Side-chain swaps in a minibinder against a bacterial molybdenum cofactor guanylyltransferase

A site made largely of loops poses an awkward chemical problem. Its exposed backbone groups and charged side chains are already well served by water, so a binder must replace that water with suitable partners while fitting around scattered nonpolar groups. The target here, a probable molybdenum cofactor guanylyltransferase from bacteria, presented such a site to a 90-residue minibinder.

Target sequence: MTGIVLIGGRSTRFGRDKVVAPVGDKLLIEHVIEVIEPLFEDILLIGHKRDDLRGFNIIEDLRPGCGPLGGIYTALSTVKTRQIFVFAADMPNLNEQFISHMISISDDHDIVIPVWSQGREPLHAIYHKRILPVVKALLDEDLFKIFNLLNRVDTSTITEEVIREFGLPEKMFANINTLHDIKHMVRQ

Starting binder sequence: QLLNSLPDAELRAVLIRRAKFHLERLNAKDPAKLSAQDRQDIEFFQKVLDAAENGGGGLSVKELGFEYYNYMKDDPTADLDEELEEAAQQ

Modelled complex:
Amino acid sequence: MTGIVLIGGRSTRFGRDKVVAPVGDKLLIEHVIEVIEPLFEDILLIGHKRDDLRGFNIIEDLRPGCGPLGGIYTALSTVKTRQIFVFAADMPNLNEQFISHMISISDDHDIVIPVWSQGREPLHAIYHKRILPVVKALLDEDLFKIFNLLNRVDTSTITEEVIREFGLPEKMFANINTLHDIKHMVRQ
Amino acid sequence: QLLNSLPDAELRAVLIRRAKFHLERLNAKDPAKLSAQDRQDIEFFQKVLDAAENGGGGLSVKELGFEYYNYMKDDPTADLDEELEEAAQQ
Repeated sequence: MTGIVLIGGRSTRFGRDKVVAPVGDKLLIEHVIEVIEPLFEDILLIGHKRDDLRGFNIIEDLRPGCGPLGGIYTALSTVKTRQIFVFAADMPNLNEQFISHMISISDDHDIVIPVWSQGREPLHAIYHKRILPVVKALLDEDLFKIFNLLNRVDTSTITEEVIREFGLPEKMFANINTLHDIKHMVRQ
Repeated sequence: QLLNSLPDAELRAVLIRRAKFHLERLNAKDPAKLSAQDRQDIEFFQKVLDAAENGGGGLSVKELGFEYYNYMKDDPTADLDEELEEAAQQ
């Protein structure tokens, strides 16, 4: 299974590139990579190539301007593995044991995705390569929300009760969006 | 912000404001230039607005917030929703 980090996206609140924003002693993306690096033989970043991330394997987005679903399309088109685990670049408090659990139960489902009181986590989910024709069809129809994908394939959910056996979903799925969020994270 | 942690009255007001903002933005577009995603968004936000204002659809306010959050989870306009709420609290 290949680890995928989507590094494209908008950060209008942040006012700068949040992926390389310092959070404590590390960049925001480095908090993500440190947790997932020991769990995957290969990690790919999907987005625009950039000099400030030169040490990482970055794959250019094949469908630019199509949001995260375009990144998933690029990942599924590129990898040799049967499945990918997709991560957001802005979740600095990921839980290694929960990720390992998701990998262990991924089986032959099209998608494995956590669901809790704040919704589904499509950027903390496992996608099978066989869904690529469905992803392509959605993009060709100009339907860019991952919401549309989840309704068209065999989607297995992980309940909040199971998530809470590993940790707090409000912590592990928290995104960093503002400088205030960064100050709060550092002090914890 | 955790949307579903709000009291019901505040959550309802947030959902109304967010739905109205997006409908105004989408309705300002040339109808001939609406994408398939734009049309899906108009339909969704209209349903949210109707349910939040009138209590329709058999959903509690928290269930409606859950549906809104699920629809918006990976939406590039989600940052705009957060900006709107921060501005409204000043």

All structures and effects on binding were computed by a predictive model, and none was measured.

In the starting complex, the binder's N-terminal loop lay against target Trp116 to Gln118, and its helix 2 faced the region around target Lys145. Helix 3 and the following loop bridged target residues 115 to 122 and 145 to 147, while helix 4 reached target Arg10 and Asn177. Each variant was made from the template, the best design up to that point, and compared with it.

1. Asn70 to Ile in helix 3, with Glu82 to Asn in helix 4, was predicted to bind far worse. Binder Asn70 had hydrogen-bonded to the backbone of target Arg120, and binder Glu82 to target Asn177. The variant could not be placed reliably. An isoleucine side chain cannot form hydrogen bonds and asparagine has less reach than glutamate, so either swap could have been responsible.

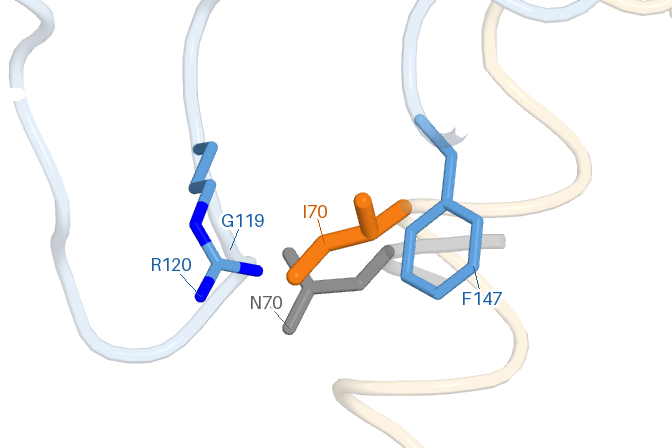
Binder Asn70 to Ile near target Gly119, Arg120 and Phe147, with the old side chain gray, the new one orange and target residues blue. Here and below, any dashes link polar atoms that lie close in one sampled model; the text follows the consensus of the predictions, so the two can differ.

2. Asn4 to Tyr and Asp74 to Phe, both in binder loops, underperformed in silico. Asn4 and Asp74 had hydrogen-bonded to the target backbone at Ser117 and Ile146, respectively. The tyrosine instead rested against target Gln118, and the phenylalanine against target Pro68, Pro122 and Leu123. The new packing apparently failed to repay the lost bonds, although the two effects could not be separated.

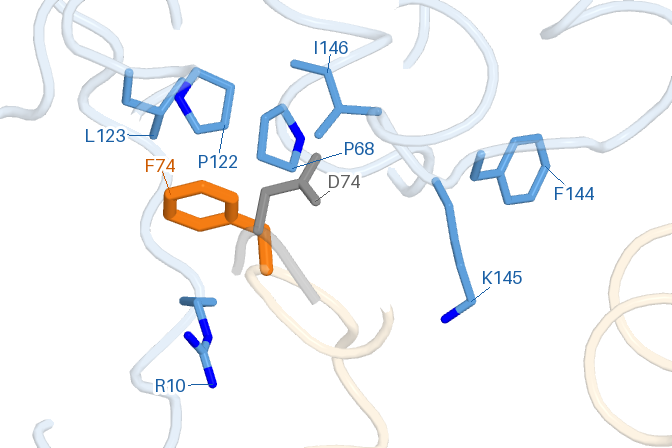
Binder Asp74 to Phe, with target residues including Pro68, Pro122, Leu123 and Ile146.

3. With Asp74 to Glu alone, computed binding went down sharply. The longer acid hydrogen-bonded to the backbone of target Phe147 as well as Ile146. Elsewhere, however, target Lys145 lost its salt bridge to binder Asp75 and its backbone bond to binder Gln37, and binder Pro76 left target Arg10. Accommodating the extra methylene probably disturbed more than it gained.

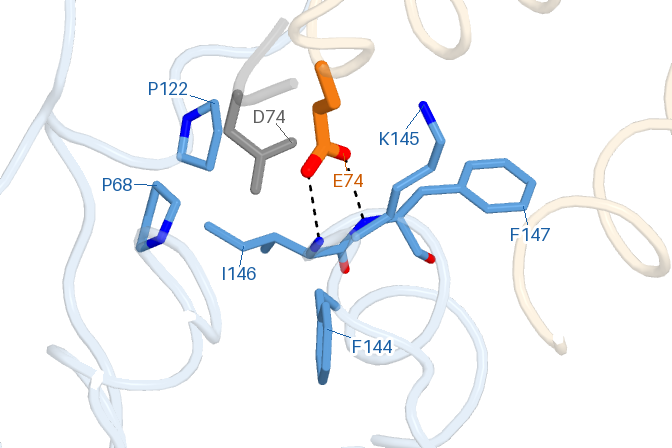
Binder Asp74 to Glu beside target Lys145, Ile146 and Phe147.

4. Asp41 to Ala in helix 2, combined with Asp74 to Thr, ranked far worse. No dependable complex emerged. Alanine removed the charge that had paired with target Lys145, while threonine put a branched side chain where aspartate had bonded to the backbone of target Ile146. Either change may have been costly.

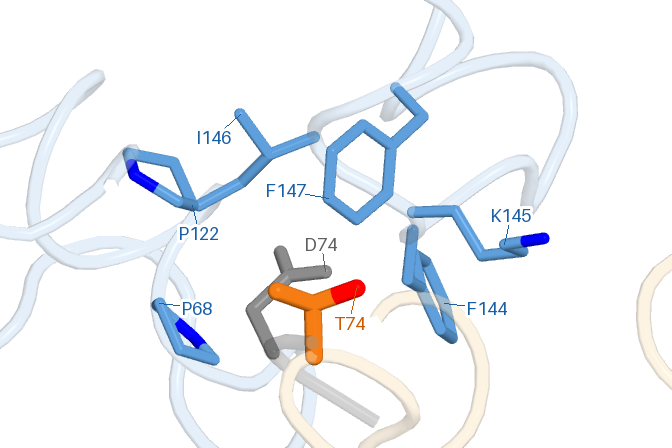
Binder Asp74 to Thr among target Pro68, Pro122 and Phe144 to Phe147.

5. Ala36 to Met and Asp41 to Ala, both in helix 2, were together expected to hurt binding greatly. Binder Ala36 had sat against target Leu143, where methionine may have been too large, though the variant's placement was too uncertain to tell. Removal of the acid facing target Lys145 was shared with variant 4, which cast suspicion on that swap without isolating it.

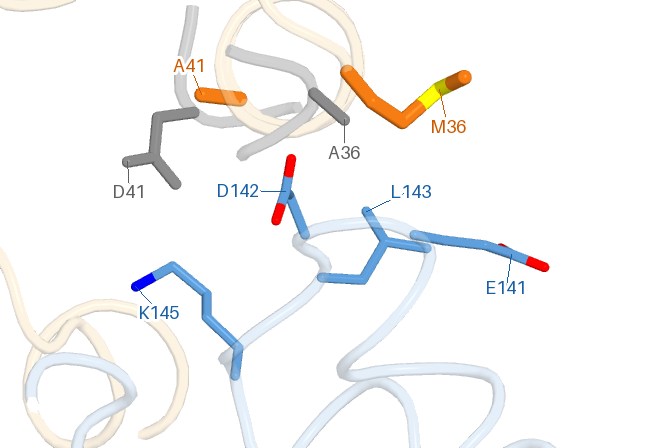
Binder Ala36 to Met and Asp41 to Ala, with target Glu141, Asp142, Leu143 and Lys145.

6. Asn70 to His, on its own, ranked far below the template. The binder's asparagine had fitted against target Gly119 and Arg120 and bonded to the latter's backbone; with histidine, no convincing arrangement was found. Histidine can also donate a hydrogen bond, so the size and geometry of the amide probably mattered, a reading consistent with the isoleucine in variant 1.

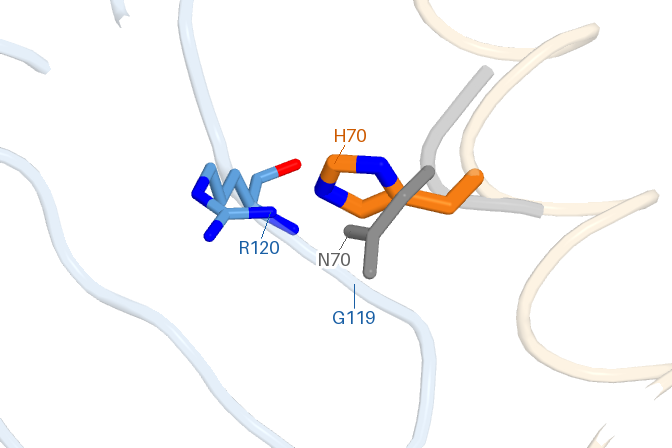
Binder Asn70 to His next to target Gly119 and Arg120.

7. Thr77 to Asn, early in helix 4, was predicted to bind worse. The threonine had only grazed target Arg10, and the asparagine found no lasting partner. Binder Gln37 lost its bond to the target's Lys145 backbone, while binder Tyr71 and Pro76 parted from target Phe147 and Arg10. The local contacts did not explain these wider losses.

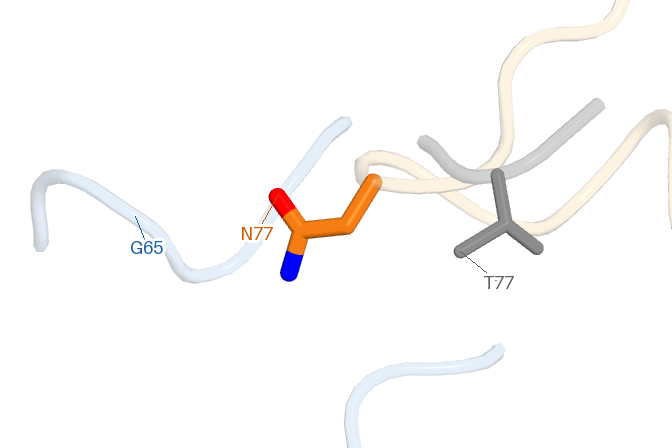
Binder Thr77 to Asn near target Gly65, with the old binder laid onto the new pose.

8. Asn4 to Ser, in the N-terminal loop, outperformed the template in silico. Asparagine had bonded to the backbone of target Ser117, whereas the new serine both hydrogen-bonded to that residue and nestled against it. The shorter side chain may have allowed a closer fit. This variant became the template.

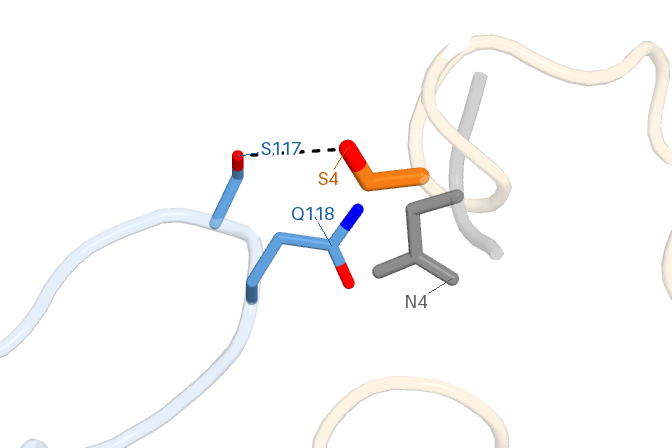
Binder Asn4 to Ser beside target Ser117 and Gln118.

9. Asp41 to Tyr in helix 2, with Asp79 to Gln in helix 4, sent computed binding down steeply. In this template binder Asp41 only brushed target Lys145, and binder Asp79 lightly met target Arg10 to Arg13 and Asn177. Such faint contacts hardly explained why the variant had no trustworthy placement. Lost negative charge near basic target residues was one possible cause, and the bulk of tyrosine another.

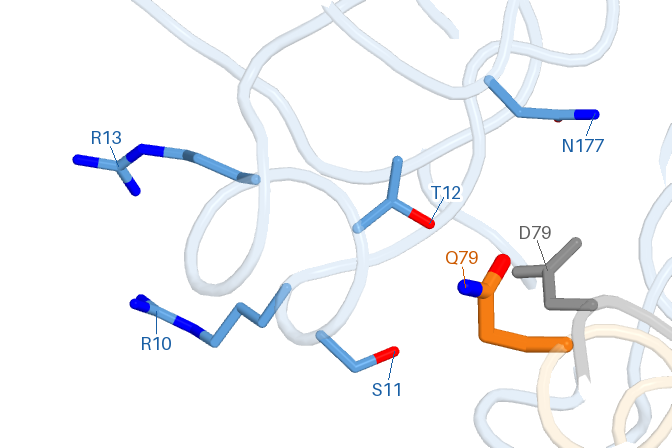
Binder Asp79 to Gln, with target Arg10 to Arg13 and Asn177.

10. Gln37 to Val, in helix 2, underperformed by a wide margin in silico. The binder's glutamine had lain along target Lys145 and hydrogen-bonded to the backbone there and at Phe144, while its own backbone bonded to that of target Asp142. The variant settled into no reliable complex, plausibly because short, nonpolar valine could not replace the amide's bonds. Valine also tends to suit helices less well.

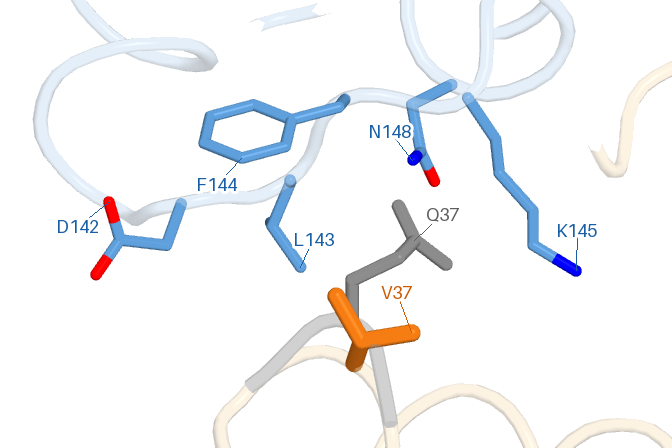
Binder Gln37 to Val facing target Asp142 to Lys145 and Asn148.

11. Asp74 to Gly, in the loop after helix 3, was expected to help binding. Glycine gave up the hydrogen bond to target Ile146 and only skimmed the surface, and binder Glu82 lost a salt bridge to target Arg13. In exchange, binder Gln37, Asp75 and Pro76 gained packing against target Leu143, Lys145 and Pro68, respectively. Since the variants carrying Phe, Glu or Thr here had all ranked lower, less bulk or a freer backbone may have let the neighbours settle. The swap was carried forward.

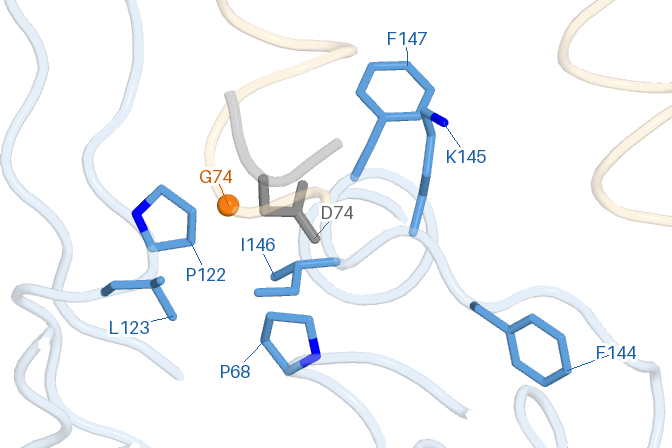
Binder Asp74 to Gly, with target residues including Pro68, Pro122, Leu123 and Ile146.

12. Ser4 to Asn, restoring the starting residue, together with Tyr69 to Asn in helix 3, ranked better. Binder Tyr69 had simply leaned on target Gln118; the asparagine kept that contact and added a bond to its backbone. Binder Asn4 again bonded to the backbone of target Ser117, and target Gln118 gained hydrogen bonds with binder Ser5 and the backbones of Leu3 and Asn4. This polar network may explain the gain. Variant 8 had favored serine at position 4, which pointed toward Asn69, but that swap was never tested alone. Both entered the template.

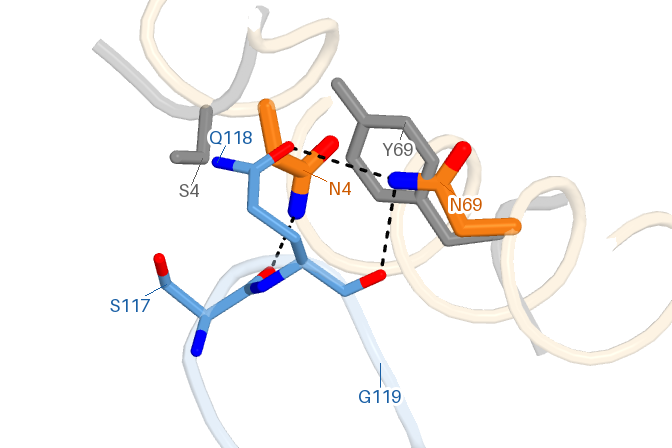
Binder Tyr69 to Asn and Ser4 to Asn around target Ser117, Gln118 and Gly119.

13. Tyr71 to Leu, in helix 3, left computed binding about the same. Leucine covered target Lys145 and Phe147 as tyrosine had, and binder Gln37 picked up a hydrogen bond to target Asn148. Nonpolar contact seemed sufficient here, with no evident need for the ring or its hydroxyl. The template kept Tyr71.

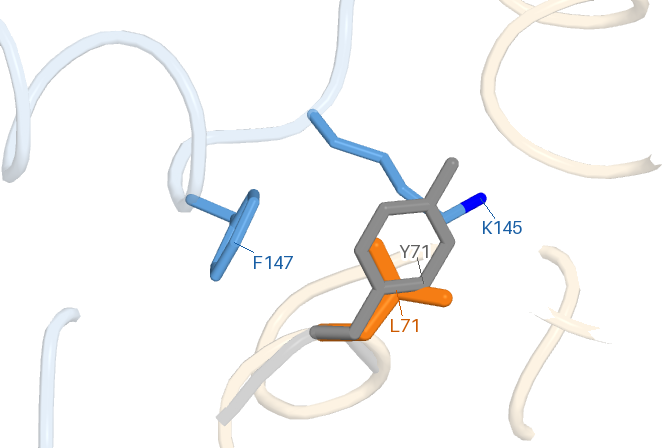
Binder Tyr71 to Leu against target Lys145 and Phe147.

14. Gln1 to Ser at the N-terminus, with Lys73 to Tyr in the loop after helix 3, was predicted to bind much worse. Binder Gln1 had lacked a steady partner, but Lys73 had formed a salt bridge with target Glu121, lain against target Pro122 and bonded to the backbone of target Gln118. Losing this flexible cation was the likelier cause, although the swaps came together and gave no credible complex to inspect.

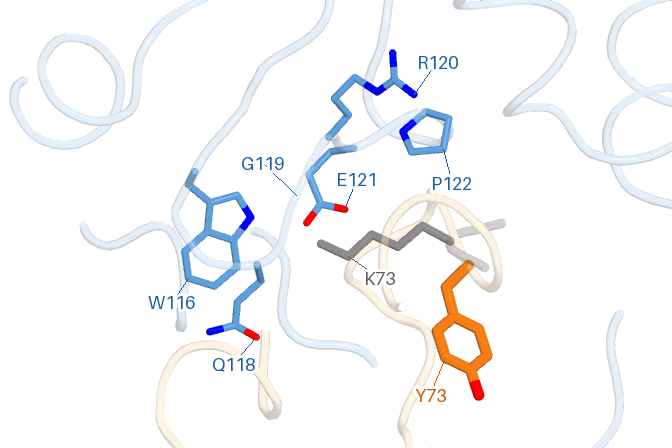
Binder Lys73 to Tyr near target Gln118, Glu121 and Pro122, with the variant laid onto the earlier design's pose.

15. Asp75 to Ser in that same loop, with Ala87 to Arg in helix 4, ranked about level with the template. Serine replaced the salt bridge to target Lys145 with a hydrogen bond, and binder Pro76 exchanged target Pro68 for Phe144. Neither residue at binder position 87 engaged the target steadily. A neutral polar partner for the lysine therefore appeared tolerable at position 75. Neither swap was kept.

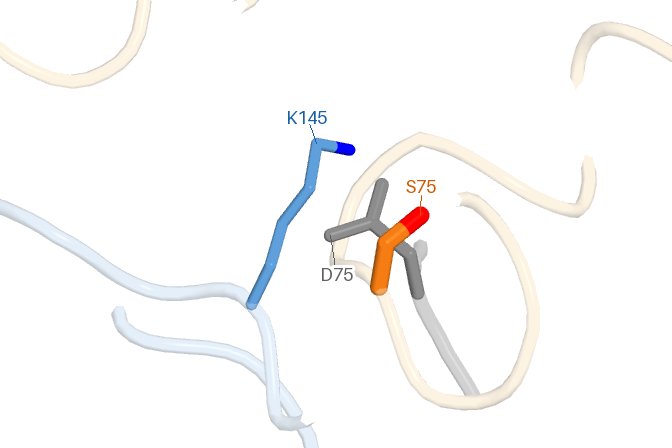
Binder Asp75 to Ser beside target Lys145.

The best design overall was variant 12, which had a confidently modelled interface and was predicted to bind far better than the start. Because position 4 had returned to asparagine, it differed from the start only by Tyr69 to Asn and Asp74 to Gly.

Final binder sequence: QLLNSLPDAELRAVLIRRAKFHLERLNAKDPAKLSAQDRQDIEFFQKVLDAAENGGGGLSVKELGFEYNNYMKGDPTADLDEELEEAAQQ

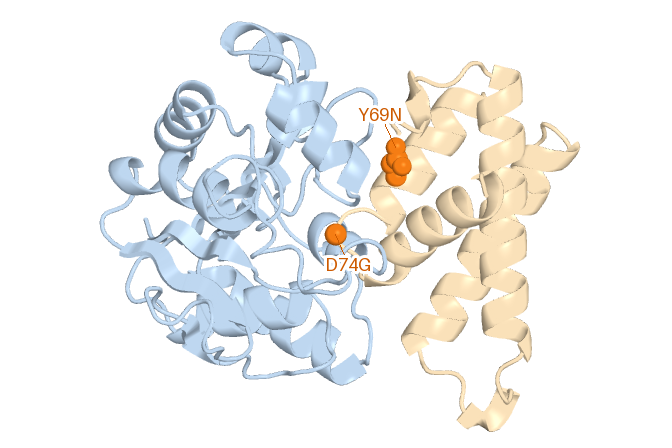
The whole final complex, with the target pale blue, the binder pale orange and the side chains that differ from the start as orange spheres.

For this target, the predictions favored binder amides matched to exposed backbone: Gln37 for target Phe144 and Lys145, Asn70 for target Arg120 and, less directly supported, Asn69 for target Gln118. A small polar residue at binder position 4 suited target Ser117. Complementary charges also appeared useful, with binder Lys73 facing target Glu121 and binder Asp41 facing target Lys145, although that evidence came from paired swaps.

Glycine was the preferred residue among those tried at binder position 74, while position 71 accepted tyrosine or leucine and position 75 aspartate or serine. The predictions argued against replacing the amides at 37 and 70 with branched or ring-bearing side chains, against adding bulk at 74 and, more tentatively, against removing the charges at 41 and 73. They favored the fit of the whole interface, even where that meant giving up a hydrogen bond at the swapped residue.